# Side-chain replacements in a minibinder against EngB

A phenylalanine on a β-strand of the bacterial probable GTP-binding protein EngB plays a double role at the site examined here: its backbone pairs with a strand of the binder, while its ring meets the loop that follows. The binder is a 63-residue miniprotein. All structures are computed, so every effect on binding is a prediction and none is a measurement.

Target sequence: MNPIGLKRKPLPEIIFLGRSNVGKSSLINCLLNHKKLARTSSTPGKTRLFFFYEIEEKLLFVDPPGFGYAKVSREERARWLQEMERYLREAEMLLGVILIMDVRHAPTSIDYDMAEWLAGQQIRTAYALNKIDKLSRSKLNQSLNRFEAMIDFPNSGIAVPFSAQNKTGRSELWSVIDQWRELI

Starting binder: MTDKEKNKKYIEILKENYEGDEDELVLELEDKETGIKIIIYNKFEDLTKEEVKEILEKFLKEL

Backbone model:
Amino acid sequence: MNPIGLKRKPLPEIIFLGRSNVGKSSLINCLLNHKKLARTSSTPGKTRLFFFYEIEEKLLFVDPPGFGYAKVSREERARWLQEMERYLREAEMLLGVILIMDVRHAPTSIDYDMAEWLAGQQIRTAYALNKIDKLSRSKLNQSLNRFEAMIDFPNSGIAVPFSAQNKTGRSELWSVIDQWRELI
Amino acid sequence: MTDKEKNKKYIEILKENYEGDEDELVLELEDKETGIKIIIYNKFEDLTKEEVKEILEKFLKEL
Repeated sequence: MNPIGLKRKPLPEIIFLGRSNVGKSSLINCLLNHKKLARTSSTPGKTRLFFFYEIEEKLLFVDPPGFGYAKVSREERARWLQEMERYLREAEMLLGVILIMDVRHAPTSIDYDMAEWLAGQQIRTAYALNKIDKLSRSKLNQSLNRFEAMIDFPNSGIAVPFSAQNKTGRSELWSVIDQWRELI
Repeated sequence: MTDKEKNKKYIEILKENYEGDEDELVLELEDKETGIKIIIYNKFEDLTKEEVKEILEKFLKEL
């Protein structure tokens, strides 16, 4: 049988990237205003499938396999980057990437490497600083300061503090997405 | 049909229709409340047919 998605007309794409456990599925569900549509609750590293969410035949949210798994070899990570690079070159209508961070933890070298890689590809990037509801105001301010240096990378876009639990940042992130749609 | 019965039917359709000559599995679902389509691919082509089916079965059961 012919796989349905292989011959689809291209739609504008937003790619969601993040390490395991940053809350990528919860953020996507929050944007789509749905509790259970996006699911990646299984063990990190076991899901190697791309999930596409087609919205009103006008927009695709792309949820690729996560990166930076703690138990993957350097060879596996290099192959992930190679395959992602191929995907990004072939995407005819890529709007940009939303790189998702968990504010409860300082950025890691893997987070910096991904941000630098996106800048080197000249890919429009926004940062979703997720799980702000888990921190006190004081600790949140400290955490946001740690991410500030990362956000100043070349090609860096807006950073949006985000909580899927209480929907903080949802309108702002949609505003970023809509602005990107107007550029093409 | 209950949600469990729908999921069992989808899993049976997946098992019967995924032939494996292509390195991508395409499963398309539509959420009736929102009209959003979920489309699933094996784009990295590094999973066996059985591994893909096991992952999709888990996903469908969580729906």

In the starting model, the binder's third strand runs along target residues F50 to E54, joined to them by backbone hydrogen bonds. The following loop reaches toward target E83 and Y87, and the second helix lies over target L49 and F51. Each round modifies the best design so far, called the parent, and is compared with it.

## Round 1: I36→K, K37→H and L47→Q

The binder with I36→K, K37→H and L47→Q is predicted to bind more weakly than the parent. In the parent, binder I36 rests against target L32, L37 and Y53, binder K37 forms a salt bridge with target E54, and binder L47 meets target R48 and L49.

The variant cannot be placed reliably, so its contacts are unknown. Making hydrophobic positions polar may be the cost, but no replacement is isolated. The starting design remains the parent.

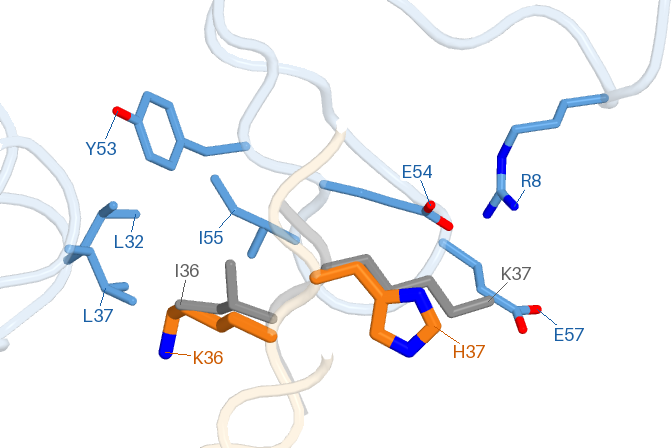
Binder K37→H and I36→K, with old side chains in gray, new ones in orange, and target residues including L32, L37, Y53 and E54 in blue. In every panel, a dashed line is a polar contact in that particular model; the text follows the consensus of the predictions, so the two can differ.

## Round 2: K37→L

The K37→L variant is modeled as on par with the parent. Leucine keeps this strand position's backbone hydrogen bond and packing with target E54. It gives up the salt bridge to E54 but also removes a positive charge near target R8, and these effects may cancel. The replacement is not carried forward.

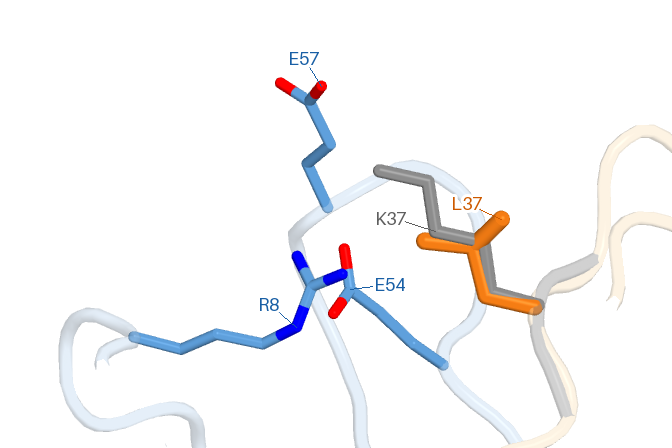
Binder K37→L beside target R8, E54 and E57.

## Round 3: I40→H

The I40→H variant's predicted affinity is lower than the parent's. Binder I40 extends from the third strand onto target L49 and F51, a nonpolar patch well suited to a branched hydrocarbon. The flat, polar histidine ring probably fits less well, although there is no dependable model of the complex to confirm this. I40 stays.

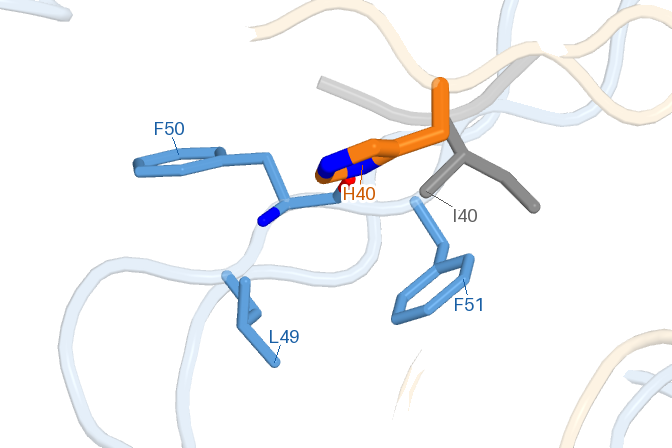
Binder I40→H with target L49, F50 and F51.

## Round 4: I40→R

The expected effect of I40→R is that binding gets weaker. Again the binder's position is uncertain. Covering target L49 and F51 with arginine would presumably mean stripping water from a charged group, and together with round 3 this suggests that the position needs a nonpolar side chain. The parent is unchanged.

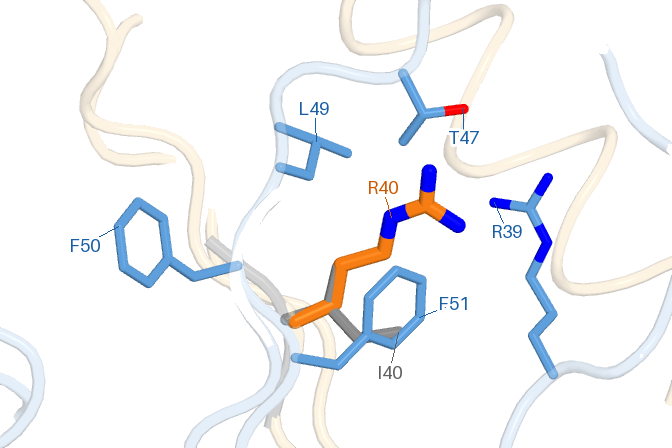
Binder I40→R among target R39, T47, L49 and F51.

## Round 5: K43→Y

K43→Y produces much tighter predicted binding. The original lysine, in the loop after the third strand, lies against target F50 and Y87. Tyrosine keeps those contacts, adds packing with target P3 and R86, and hydrogen bonds to target R86 and E90. Nearby, binder I39 gains contact with target F52.

Tyrosine seems to suit this mixed surface by offering a ring to the proline and aromatic residues and a hydroxyl to the charged ones on the helix. This variant becomes the parent.

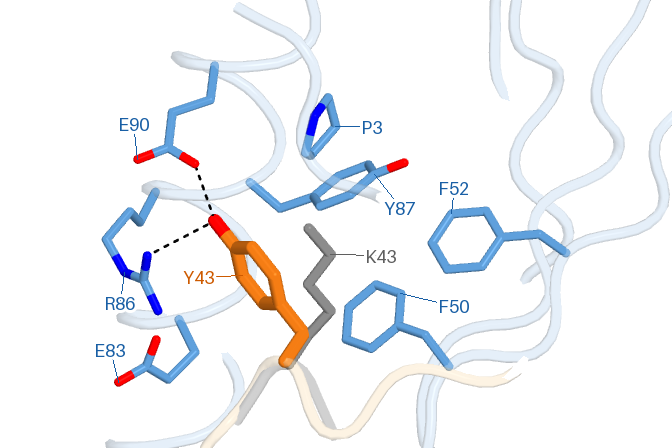
Binder K43→Y with target P3, F50, R86, Y87 and E90.

## Round 6: N7→S, I36→K and E62→R

With N7→S, I36→K and E62→R, the design is a weaker predicted binder than the parent. Position 7, in the first helix, has no stable target contact before or after. Binder K36 still meets target L32 and L37, but brings a charge to those leucines. In the second helix, binder E62 forms a salt bridge with target R39, whereas arginine only grazes target K36, T40 and S41.

Either change in charge could account for the decline, and none of the replacements is kept.

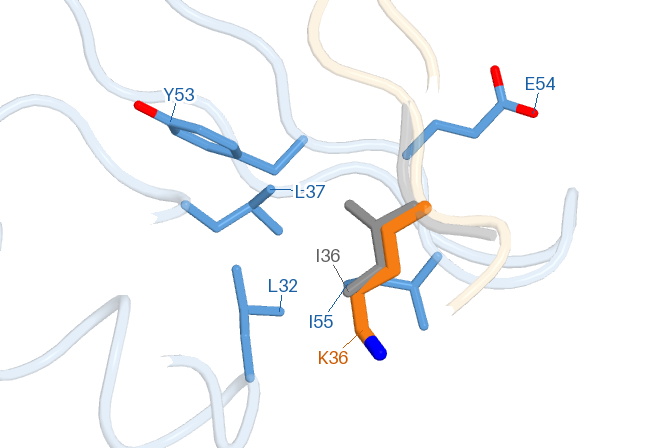
Binder I36→K near target L32, L37 and Y53.

## Round 7: D3→Q, Y41→F and E62→Q

The variant carrying D3→Q, Y41→F and E62→Q is expected to bind about as well as the parent. Binder Q3 brushes target K36, where the aspartate has no lasting contact. Binder F41 preserves the tyrosine's packing with target P3, I4 and F52 and its backbone bond to target F50, suggesting that the hydroxyl is dispensable.

Binder Q62 trades the salt bridge with target R39 for a hydrogen bond and packing with target T40, while binder D31 loses its hydrogen bond to target H34. The parent is retained.

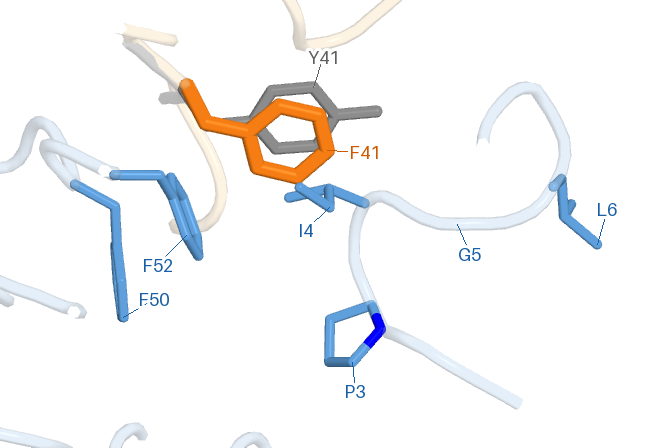
Binder Y41→F with target P3, I4, F50 and F52.

## Round 8: T34→H, Y41→F and Y43→D

With T34→H, Y41→F and Y43→D, computed affinity is far lower than the parent's. No trustworthy arrangement of the complex emerges, leaving only the old contacts to interpret. Binder T34 scarcely reaches target H34, and Y41→F appears tolerated in round 7.

Suspicion therefore falls on Y43→D, which removes the ring from target P3, F50 and Y87 and could put a negative charge near target E90. This remains an inference, and the set is dropped.

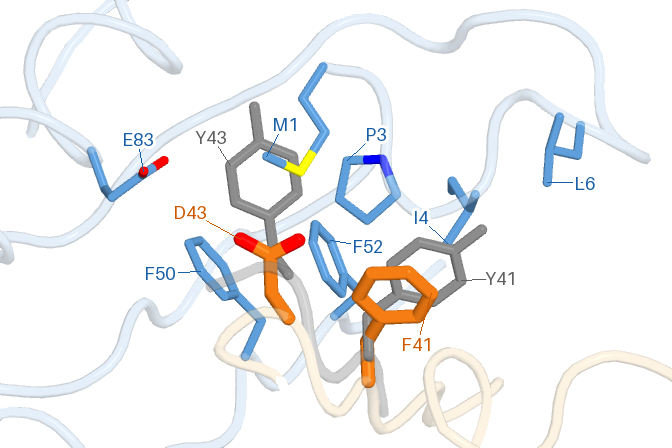
Binder Y41→F and Y43→D with target P3, I4, F50, F52 and E83.

## Round 9: Y41→D

The predicted effect of Y41→D is that binding gets much weaker. Aspartate keeps the backbone hydrogen bond to target F50 but loses the ring's contacts with target P3, I4 and F52. The binder shifts on the target, and the salt bridge between binder D46 and target R79 breaks. A carboxylate is probably poorly accommodated beside this nonpolar patch, and the parent keeps its tyrosine.

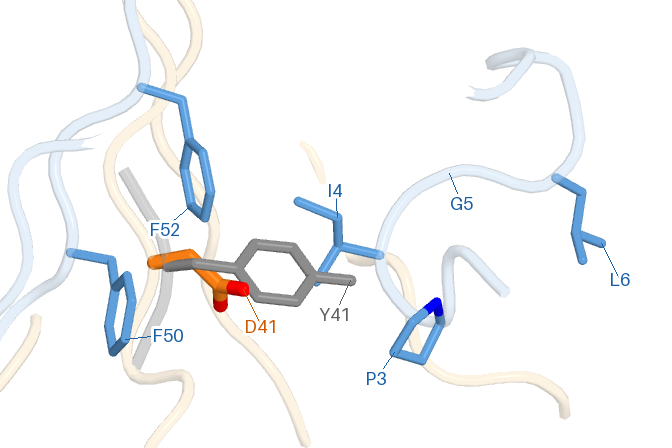
Binder Y41→D beside target P3, I4, F50 and F52.

## Round 10: F59→L

F59→L leaves modeled binding essentially unaltered. Binder F59, in the second helix, lies against target R39 and F51, whereas leucine contacts target T43 instead. Binder E62 also gains a hydrogen bond to T43. The new interactions may offset the loss of the ring's contacts, and the replacement is not adopted.

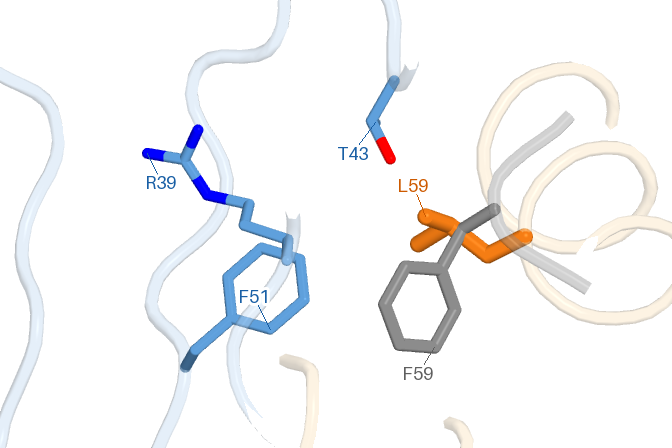
Binder F59→L with target R39, T43 and F51.

## Round 11: D23→N, Y43→F and F44→L

The binder with D23→N, Y43→F and F44→L is predicted to be weaker than the parent. Binder position 23, in a loop, gains only a glancing contact with target K7. Binder F43 still meets target P3 and F50, but loses the hydrogen bonds to target R86 and E90 and the packing with R86 and Y87.

Binder F44 spans target F50, P65, W80 and E83 and makes a backbone hydrogen bond to target R79, while leucine retains only the E83 contact. The loop's reduced hold plausibly explains the result, although the shares of positions 43 and 44 cannot be separated. The parent stands.

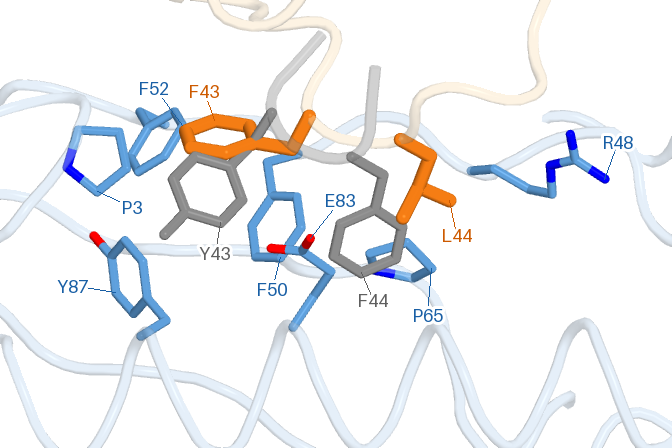
Binder Y43→F and F44→L with target P3, F50, P65, E83 and Y87.

## Round 12: D31→E, K37→S and E62→D

The D31→E, K37→S and E62→D variant is modeled as binding more loosely than the parent. On the second strand, binder E31 touches target H34 and L37 but lacks the aspartate's hydrogen bond to H34. Binder S37 keeps the backbone bond to target E54 without the lysine's packing.

Binder D62 loses the salt bridge to target R39, perhaps because it is too short, and binder D46 loses its own to target R79. These losses may add up, and the set is not kept.

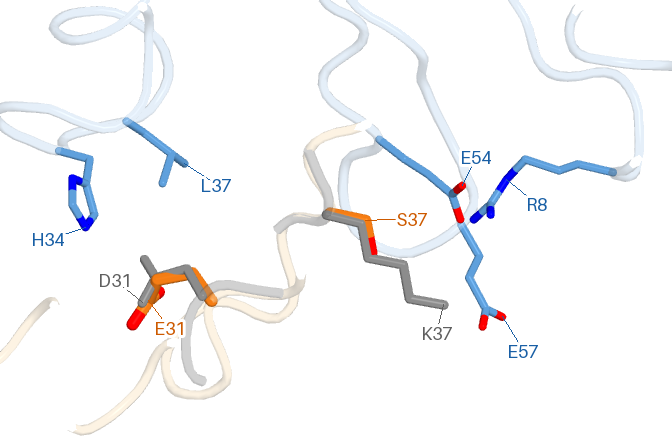
Binder K37→S and D31→E with target R8, H34, L37 and E54.

## Round 13: Y41→A, I55→V and F59→Y

With Y41→A, I55→V and F59→Y, predicted affinity is higher than the parent's. Binder Y59 keeps the ring contacts with target R39 and F51 and adds a hydrogen bond to the backbone of target L37. Binder V55 meets target L49, as isoleucine does. Binder A41 retains only the backbone bond to target F50. Elsewhere, binder D31 loses its hydrogen bond to target H34, and binder K37 no longer sits near the like charge of target R8.

The new hydroxyl is a plausible contributor, but is not tested alone. Alanine gives up the same packing as aspartate in round 9, so either the charge is the main problem there or the other replacements compensate here. All three pass into the new parent.

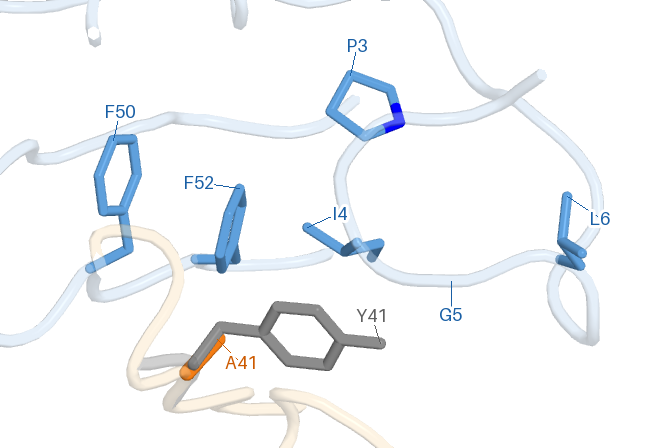
Binder Y41→A with target P3, I4, F50 and F52.

## Round 14: L25→I, L47→E and E62→Q

The expected effect of L25→I, L47→E and E62→Q is that binding gets stronger. Binder I25 makes only marginal contact with target I4 and R8. Binder E47 preserves the leucine's packing with target R48 and L49, reaches target T47, and hydrogen bonds to the R48 backbone.

In this parent, binder E62 merely skims target K36. Glutamine lies against target R39 and hydrogen bonds to the backbone of target K36, A38 and T40, probably helped by an amide that can both donate and accept. E62→Q also appears in the neutral round 7, so any benefit may depend on context.

Binder V55 gains contact with target F51. Against these gains, binder F44 loses its interactions with target R79 and W80, and binder D46 approaches the like charge of target E83. The whole set is carried forward.

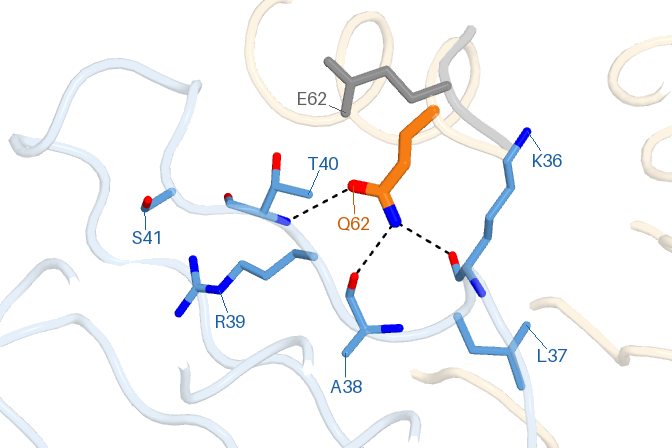
Binder E62→Q along target residues K36 to S41.

## Round 15: E28→Y, D46→N and Q62→D

Together, E28→Y, D46→N and Q62→D produce weaker predicted binding. Binder Y28 exchanges a salt bridge with target R8 for contact with target L6. Binder N46 still touches target R48 and hydrogen bonds to target R79, but the salt bridge to R48 is gone. Binder D62 loses the glutamine's bonds to the target backbone and hardly reaches target K36.

Added packing elsewhere, including binder I36 against target Y53, apparently does not repay these polar losses. The parent is unchanged.

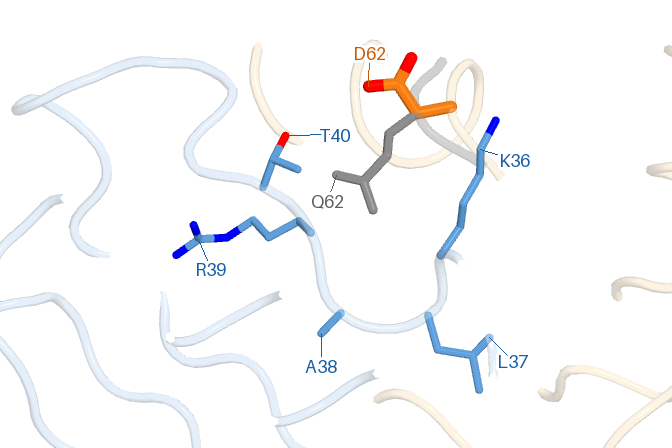
Binder Q62→D along target residues K36 to T40.

## Round 16: I36→E

The binder with I36→E is predicted to be far weaker than the parent. Isoleucine sits against target L32 and L37, whereas glutamate leaves them and makes only faint contact with target H34, E54, I55 and E56. The carboxylate probably suits neither the leucines nor the nearby acidic residues.

Binder I38 gains contact with target L37, but binder D31 loses it, and the salt bridge from binder K37 to target E57 disappears. I36 is retained.

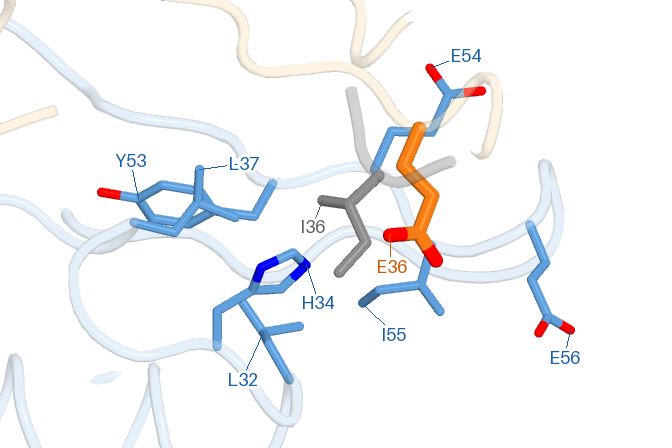
Binder I36→E with target L32, H34, L37, E54 and E56.

## The resulting design

The best design is that of round 14, which is predicted to bind far better than the start and has a confidently modeled interface. It carries L25→I, Y41→A, K43→Y, L47→E, I55→V, F59→Y and E62→Q.

Final binder: MTDKEKNKKYIEILKENYEGDEDEIVLELEDKETGIKIIIANYFEDETKEEVKEVLEKYLKQL

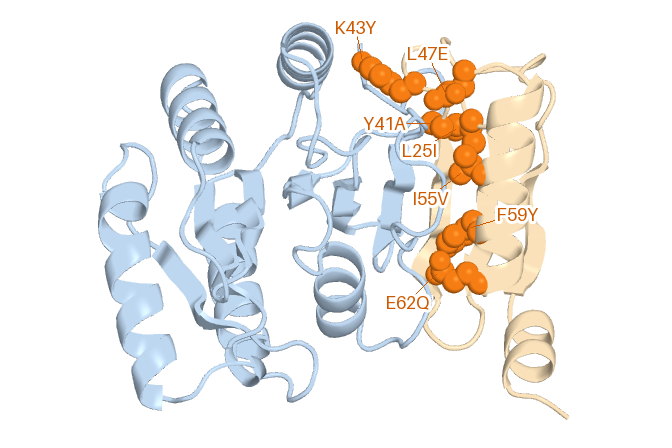
The whole final complex, with the target in pale blue, the binder in pale orange, and side chains that differ from the start as orange spheres.

## What EngB wants from a binder

The predictions favor a binder strand that pairs with the backbone of target F50, F52 and E54 and carries nonpolar side chains at position 36, against target L32 and L37, and position 40, against target L49 and F51. The clearest gain comes from tyrosine at binder position 43, with its ring against target P3, F50 and Y87 and its hydroxyl toward target E90.

Evidence from combined replacements is less direct. It supports binder F44 beside target F50, acidic residues at positions 28 and 46 facing target R8 and R48, and side chains that hydrogen bond to the target's loop backbone, as binder E47, Y59 and Q62 do. Binder positions 37 and 59 tolerate leucine, and position 41 accepts phenylalanine or alanine in the combinations tried.

The models disfavor glutamate at binder position 36, histidine or arginine at 40, and aspartate at 41. Lysine at 36, aspartate or phenylalanine at 43, and aspartate or arginine at 62 appear only in combinations with weaker predicted binding, and are best avoided on that more limited evidence.